The target is a metallo-beta-lactamase domain-containing protein from Bacillota. Its binding site is built mostly from loops, with a few helical residues, and mixes aromatic rings and prolines with charges of both signs.

The target sequence is: MMKSREISGVNDGRQTMQATAPKTQHFGKEAFAKIEGTEIRWLGNAGALINSRGTTVMVDPVLSGFDMPLLIEMPITEDEVPAVDGILLTHCDNDHYGKQTCSRLAGKTGAFHTTEYVNTLLAKELHINGHGHKIGDYFTIGSIKVTLTPADHAWQNESPKHHTRDFHARDFCGFWLDTPDGSIWAVGDSRLLETQLKMPKPNAVLFDFSDSRWHIGLDGAEKFAKAYPDTPLILWHWGSVDAPEWNEFNGNPDVLCSRIVNPGRVVVLAPGEKYRI

The starting design, a 75-residue minibinder, is: MKDFPYDYMDRLEIEEMLRELRADTSNSKARKEFLEELLEQTKKFYKYLKRRSKNPETVEMYKEFVKELEKLVRR

The predicted pose of the binder on its target:
């Protein structure tokens, strides 16, 4: 019913061939050590590890307990994680809110931060006392200031799994991380919002470029790239899940690069590979 | 190829869903449409898992889920 009428940026269906991320670069406790500077590591799919001068934060980690076949090896196991100062969760989808990973890391995690709804799930399902926030709220983990940014991703209203609850903008976010060494914007899963084109210039973006109805789409990615023509776009949410039939997971960097300005600023990481800002 | 909302259910989520559906004795048009949509999406996901998954337990779990949904639709 509402599905076909509410979405302005209609995806044109499957336009890309499934690409695979480069070979995984395994890492261990060295990635959590105190360092001079700020590093981003891709955990595969939508997962990030950020180490800013020894303050460590993960965004949407799913290190095990996968709900779909993978194209990649995971770059680290939960047992190999020594401790992490924070875990940030953008929304409730199983490829972002990894129940097994969150459970296994709970005893090693300083704090969980997420939306109000996902925080209720942490409490109810995993017995984790996290912090639920509204869009636009901010908090600090060590030297990192974190702000919840808006995202438009309420596809759950169309899903039989979620038939008992209405989903709203407040249930989804990205994260803006201000570090001593620059800003990192994890946009999260989102259709393009006009407010996303008017942010301060970030030093790097964790960029979901999925060409699907509830993600930014190639048209949206083109606009986003034009708004931030020189900002590194570190590719996210691609090359990790073996799902050639679902555009949510099967983006192709070459196709993206053919559509955007300054494609040389696109950053393709292997899972586990670091990027220094 | 059409965009397809995609959300994996684990064994406990499937069991909870089936418990809810079995307990609902209504014959409404809305319930029938929901069951038919759920069955259709579950069949698509099962076919995908049969083709791609390296975990036979997951494939079998979804095979059984399809069977149980077919029973509910036929009522």
């Amino acid at each position: 019913m509402m599905k076909s009428r509410e979405i302005s940026g209609v995806n044109d269906g499957r336009q890309t061939m499934q690409a695979t991320a480069p070979k995984t670069q395994h890492f261990g406790k060295e990635a959590f050590a105190k360092i001079e500077g700020t590093e981003i590591r891709w955990l595969g799919n939508a997962g990030a590890l950020i180490n800013s001068r020894g303050t460590t934060v993960m965004v949407d980690p799913v290190l095990s307990g996968f709900d779909m076949p993978l194209l990649i090896e995971m770059p680290i196991t939960e047992d190999e994680v020594p401790a992490v100062d924070g875990i940030l969760l953008t929304h409730c989808d199983n490829d972002h809110y990894g129940k097994q990973t969150c459970s296994r890391l709970a005893g090693k995690t300083g704090a969980f931060h997420t939306t109000e709804y996902v925080n209720t799930l942490l409490a109810k399902e995993l017995h984790i006392n996290g912090h639920g926030h509204k869009i636009g709220d901010y908090f600090t983990i060590g030297s990192i200031k974190v702000t919840l940014t808006p995202a438009d991703h309420a596809w759950q209203n169309e899903s039989p799994k979620h038939h008992t609850r209405d989903f709203h903008a407040r249930d989804f976010c990205g994260f803006w991380l201000d570090t001593p060494d620059g800003s990192i914007w994890a946009v999260g899963d989102s259709r393009l919002l006009e407010t996303q084109l008017k942010m301060p210039k970030p030093n790097a973006v964790l960029f979901d470029f999925s060409d699907s109805r509830w993600h930014i789409g190639l048209d949206g990615a083109e606009k986003f790239a034009k708004a931030y023509p020189d900002t590194p776009l570190i590719l996210w949410h691609w090359g990790s899940v073996d799902a050639p039939e679902w555009n949510e997971f099967n983006g192709n960097p070459d196709v993206l690069c053919s559509r955007i300005v300054n494609p040389g600023r696109v950053v393709v990481l292997a899972p586990g590979e670091k990027y220094r800002i | 190829m059409k965009d397809f909302p995609y959300d994996y259910m684990d064994r406990l989520e499937i069991e909870e869903m089936l418990r809810e559906l079995r307990a609902d004795t209504s014959n409404s048009k809305a319930r029938k449409e929901f069951l038919e949509e759920l069955l259709e999406q579950t069949k698509k996901f099962y076919k995908y898992l049969k083709r791609r998954s390296k975990n036979p337990e997951t494939v079998e779990m979804y095979k059984e889920f399809v069977k149980e949904l077919e029973k509910l639709v036929r009522r």

The binder meets the site with an N-terminal loop and two helices. All complexes here are computer models, and every binding outcome is a prediction drawn from them. Each mutant is built on, and compared with, the best design so far: the incumbent. Mutations always refer to the binder, and target residues are marked as such.

What does L38Y/R51H do to the second helix? It is predicted to impair binding. Tyrosine rests on target P160 as leucine did, but H51 drops arginine's salt bridge to target E245, and binder F34 loses touch with target H163. Either the added bulk or the missing charge could be responsible.

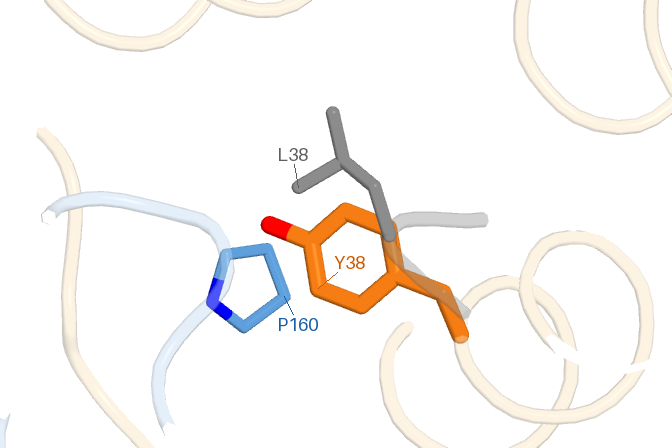
L38Y beside target P160, with the old side chain in gray, the new one in orange and the target in blue. The close-ups each come from a single predicted structure, whose polar contacts are dashed; the text counts only contacts that most of the models share.

How does Y8W/D10I/E37Q fare? The predicted loss is large, and the mutant has no reliable placement on the target. In the incumbent, loop residue Y8 lies against target D67, D10 pairs with target K99, and E37 only grazes target P160. Isoleucine cannot make that salt bridge and tryptophan may crowd the loop, though both explanations are guesses.

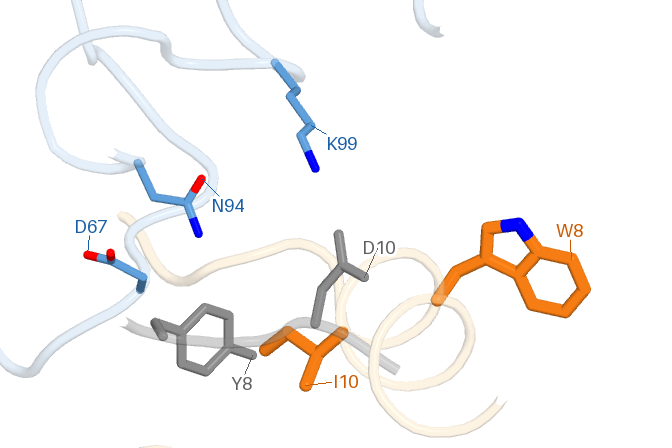
Y8W and D10I overlaid on the earlier design's pose, with target D67, N94 and K99.

What about E13S/E20K/Q41K, spread across both helices? This brings a steep predicted loss, again with an uncertain pose. E13 had bridged target K99 and K161, while E20 and Q41 made little contact. Removing two acids and adding two lysines plausibly suits this lysine-bearing surface poorly.

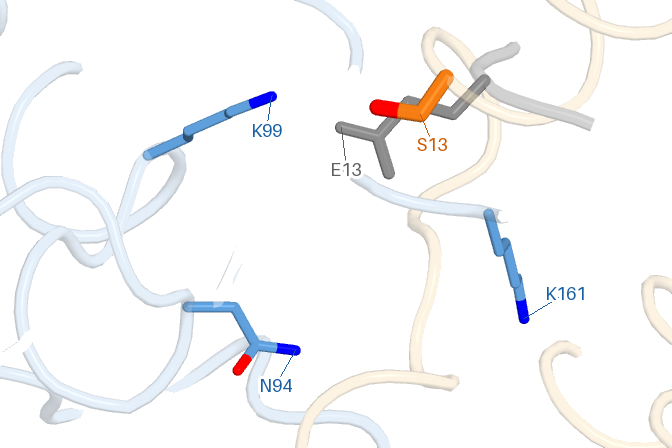
E13S with target N94, K99 and K161.

How does the interface take Y8S/M17F/L38A? It is predicted to improve binding, and becomes the incumbent. Serine's small hydroxyl side chain hydrogen-bonds to target D67, where tyrosine only packed, and its backbone still bonds to target N94 and K161. In the first helix, F17 adds target P160 to methionine's contacts with target K161 and H163, while A38 still reaches that proline. Binder E20 gains a hydrogen bond to target H163 and binder F45 settles on target W246, although F4 and R52 shed some packing. The three mutations share the credit.

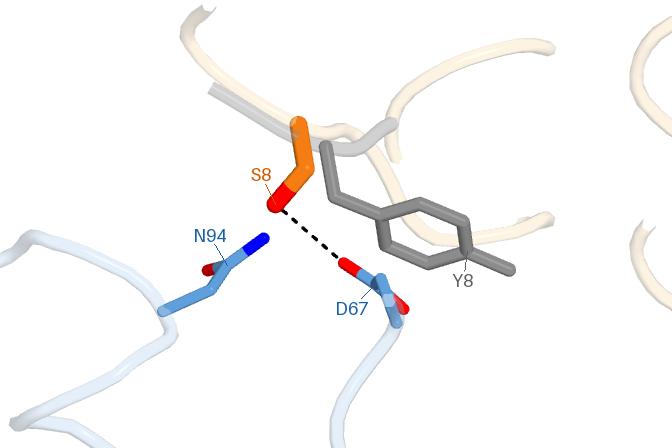
Y8S with target D67 and N94.

Does D3E/M9F/L12K make a difference? Predicted binding is essentially unchanged, so the incumbent stays. In the loop, E3 adds a hydrogen bond to the backbone of target R213 but nears the like charge of target E248, effects that may cancel. F9 leans on target K161 as methionine did, and position 12 makes no lasting contact either way.

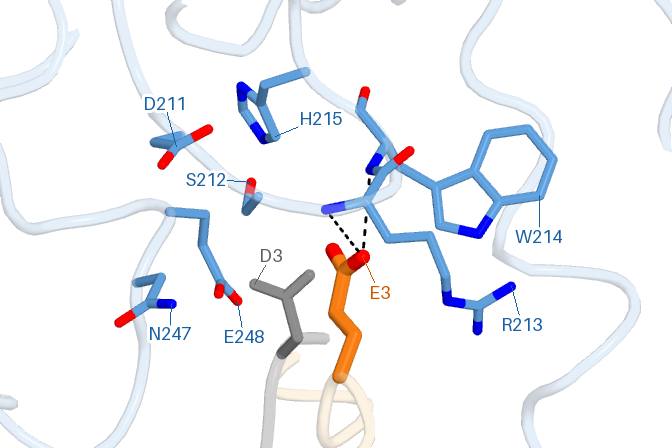
D3E with the surrounding target residues, including R213, N247 and E248.

What follows from F4W/A38V? The prediction is about level, and neither mutation is kept. F4 had only brushed target R213 and W246, whereas tryptophan lies against target W155. Valine covers target P160 as alanine did. The new aromatic contact brings no evident net benefit.

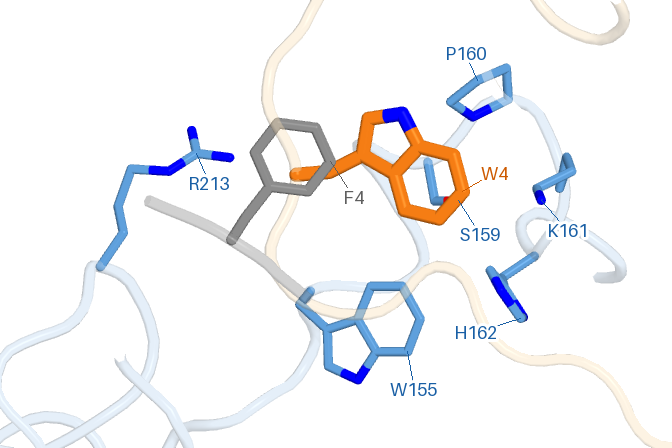
F4W with nearby target residues, including W155 and R213.

Where does D7N/F17Y/R52Q lead? It is predicted to impair binding severely. Asparagine replaces a like-charge encounter with target D93 by a hydrogen bond, but gives up the salt bridge to target K161 and hydrogen bonds to target S159 and H162. Q52 loses the salt bridge to target D242. Y17 adds a bond to the backbone of target P160, while binder E20 loses its bond to target H163. The forfeited charge pairs probably outweigh the additions.

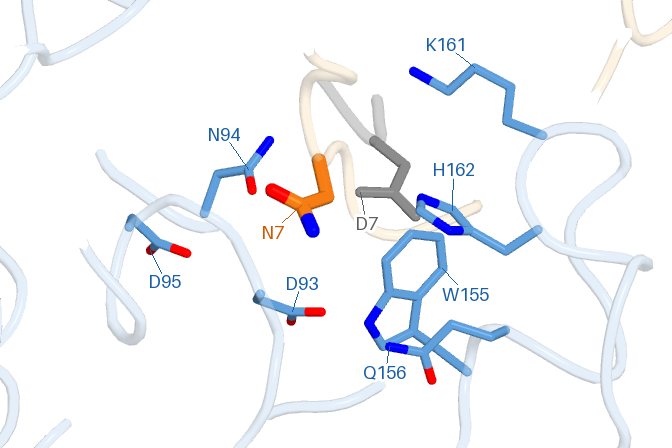
D7N among target residues including D93, W155, K161 and H162.

What happens when F34Y/Y48F adds one hydroxyl to the second helix and removes another? The result is a large predicted loss. Y34 gains hydrogen bonds to the backbone of target P160 and H163. F48 keeps its packing on target M68, P69, A243 and W246 but cannot bond to the backbone of target D242. That hydroxyl may be an important anchor, although a cost from Y34 cannot be excluded.

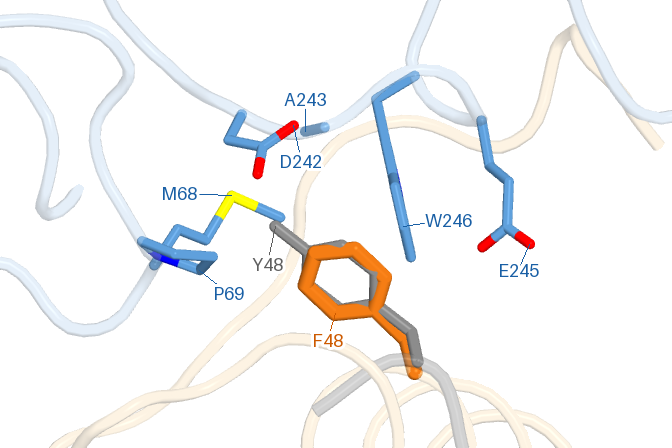
Y48F with target M68, P69, D242, A243, E245 and W246.

And F4Y/E13Q/R51D? Predicted binding holds roughly steady, leaving the incumbent in place. Q13 keeps a hydrogen bond to target N94 but loses the bridges to target K99 and K161, and D51 lets go of target E245. Y4 now lies on target W155 and S159, and the binder shifts its pose. The new packing may compensate, but these salt bridges appear dispensable in this combination.

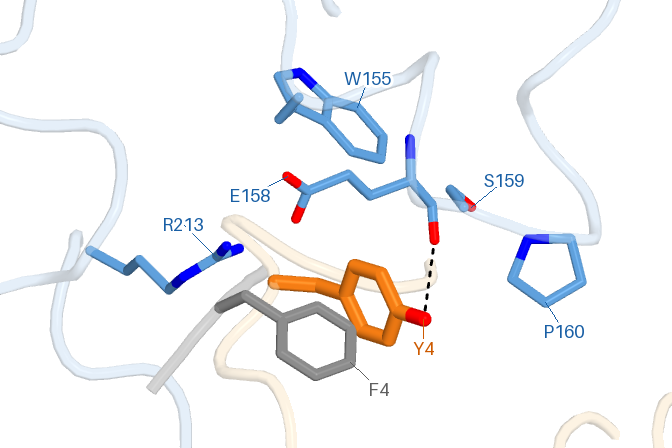
F4Y with target W155, E158, S159, P160 and R213.

How do the hydrophobic replacements in F45I/R52M perform? They are predicted to impair binding. Isoleucine fails to hold target M68 and W246, both of which the phenyl ring reached. Methionine preserves arginine's packing on target D242 and P244 and adds target P69, but has no charge to pair with the aspartate. Binder D7 also loses its bridge to target K161.

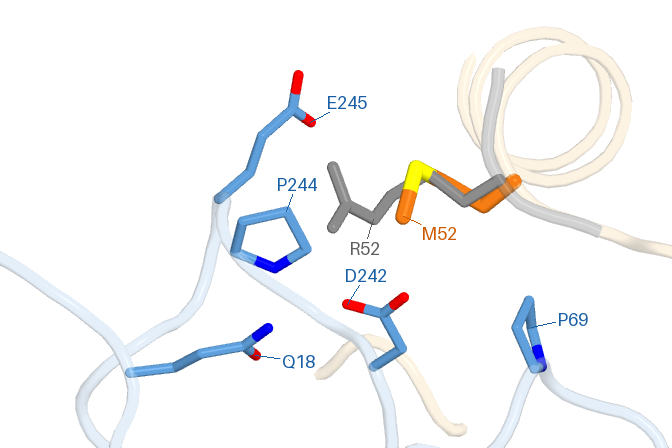
R52M with target Q18, P69, D242, P244 and E245.

What comes of P5Y/Y48L? This mutant shows a predicted loss. Loop residue P5 had nestled against target W155 and E248, while Y5 here only skims target W246 and E248. Leucine at 48 gives up target M68 and the hydrogen bond to the backbone of target D242, so both sites end up less engaged.

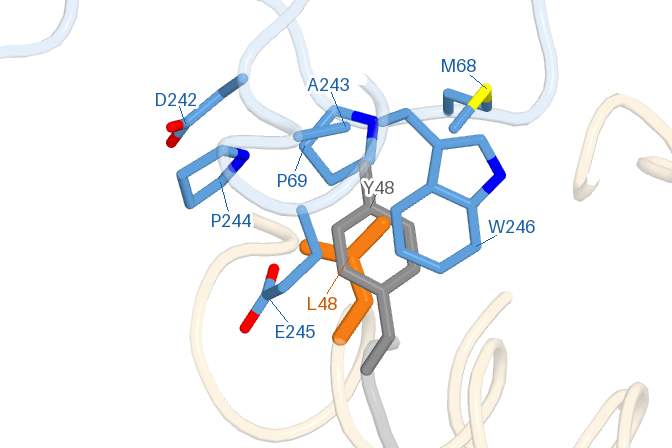
Y48L with target residues including M68, P69, D242 and W246.

What is the effect of F45L/R52N? It is predicted to impair binding sharply. L45 loses the ring's hold on target M68 and W246. Short, neutral N52 touches target P69 instead of D242 and P244. Binder Y48 picks up contacts with target A243 and P244, apparently too little to replace the aromatic packing and the salt bridge.

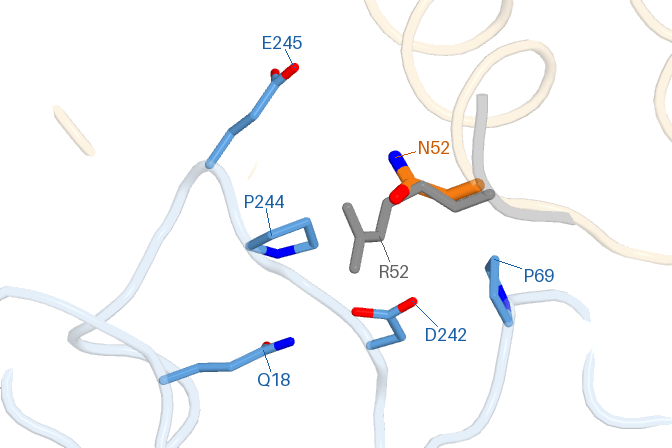
R52N with target Q18, P69, D242, P244 and E245.

How does Y6K/E13W/Y48K turn out? The predicted loss is heavy, with no trustworthy pose to inspect. Both tyrosines had rested on target W246, and flexible, charged lysines are probably poor substitutes for their rings. Tryptophan at 13 also puts bulk where glutamate met target N94, K99 and K161.

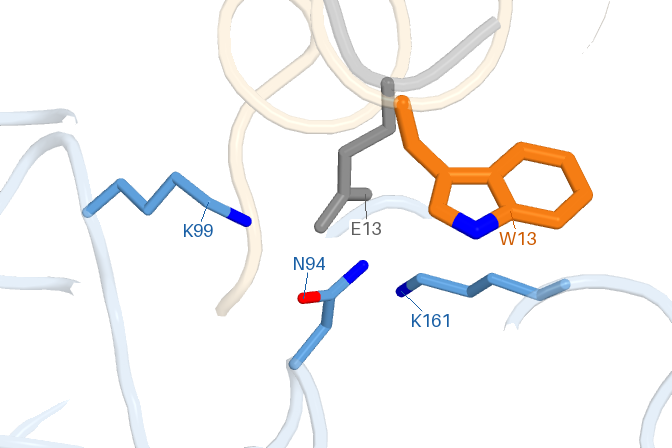
E13W overlaid on the earlier design's pose, with target N94, K99 and K161.

What does the model make of Y6F/R51Q/R52N? It gives a large predicted loss. F6 leaves target W246 and only grazes target W155, though binder F4 moves onto the vacated tryptophan. The two amides surrender the arginines' salt bridges to target E245 and D242. Since an earlier mutant lost R51 without a net cost, R52 and Y6 are the likelier causes.

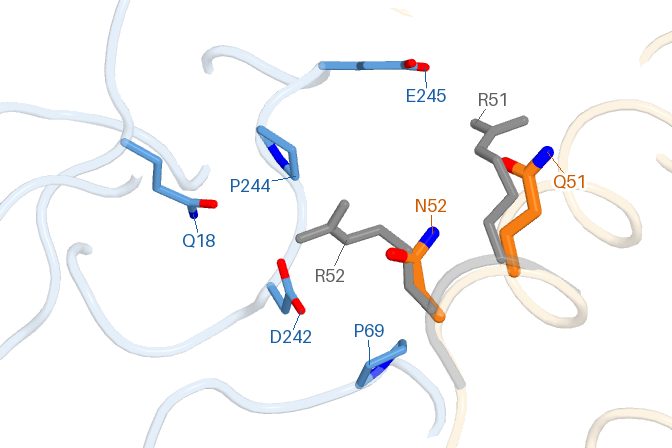
R52N and R51Q with target Q18, P69, D242, P244 and E245.

What happens with P5Y/M9F in the loop? It yields a predicted gain and takes over as the incumbent. Y5 keeps proline's contacts with target W155 and E248, extends to target W214 and H215, and hydrogen-bonds to that histidine. F9 still lies on target K161, and binder D7 no longer sits close to the like charge of target D93. The new contacts point to Y5, but it was never tried alone and made none of them when paired with Y48L.

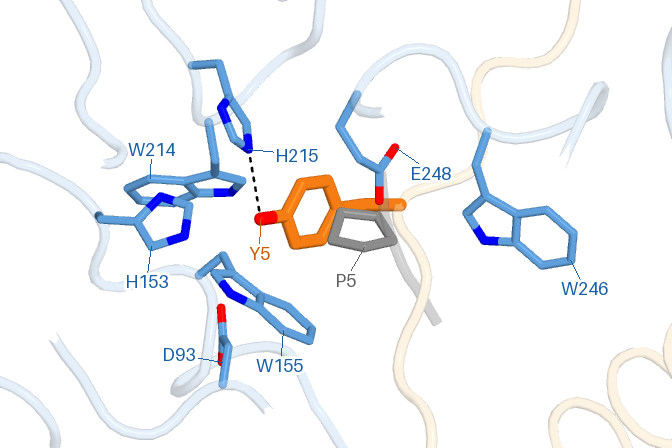
P5Y among target residues including W155, W214, H215 and E248.

How does Y6K/F17D/F45Y compare? It is predicted to impair binding greatly, and its placement is unreliable. Y6 had lain on target W246, F17 on target P160, K161 and H163, and F45 on target M68 and W246. Trading two of these rings for charges likely undermines the packing, while the effect of Y45 cannot be separated out.

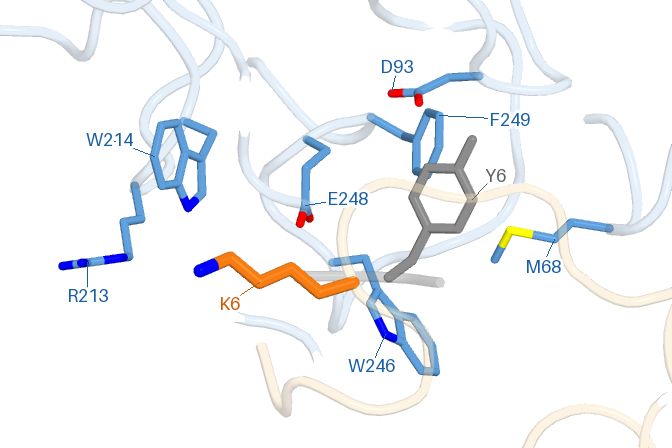
Y6K with nearby target residues, including M68, W214 and W246.

The best design overall is the start plus P5Y/Y8S/M9F/M17F/L38A. It has a confidently modelled interface and a large predicted gain over the starting design.

Its sequence is: MKDFYYDSFDRLEIEEFLRELRADTSNSKARKEFLEEALEQTKKFYKYLKRRSKNPETVEMYKEFVKELEKLVRR

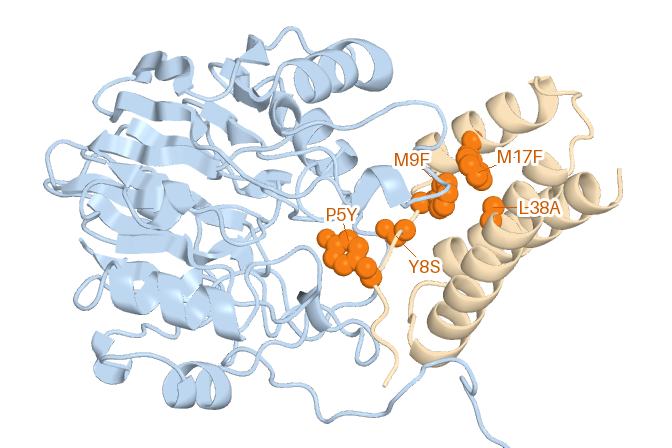
The final complex, with the target in pale blue, the binder in pale orange and side chains that differ from the start as orange spheres.

So what does this target want? With the caveat that mutations were always tested in groups, the predictions favor aromatic rings at binder positions 6, 45 and 48 around target W246, with tyrosine at 48 to bond to the backbone of target D242. They favor tyrosine at 5, reaching target W214 and H215, and phenylalanines at 17 and 34 with a small side chain at 38 around target P160.

Among polar contacts, they favor serine at 8 for target D67, acids at 7 and 10 for target K161 and K99, and arginine at 52 for target D242. Positions 3, 4, 9, 12 and 51 look more forgiving, and 13 accepts glutamine in one setting. The predictions argue against replacing the packing rings with charged or aliphatic side chains, neutralizing R52, or giving up an established anchor for a new hydrogen bond elsewhere.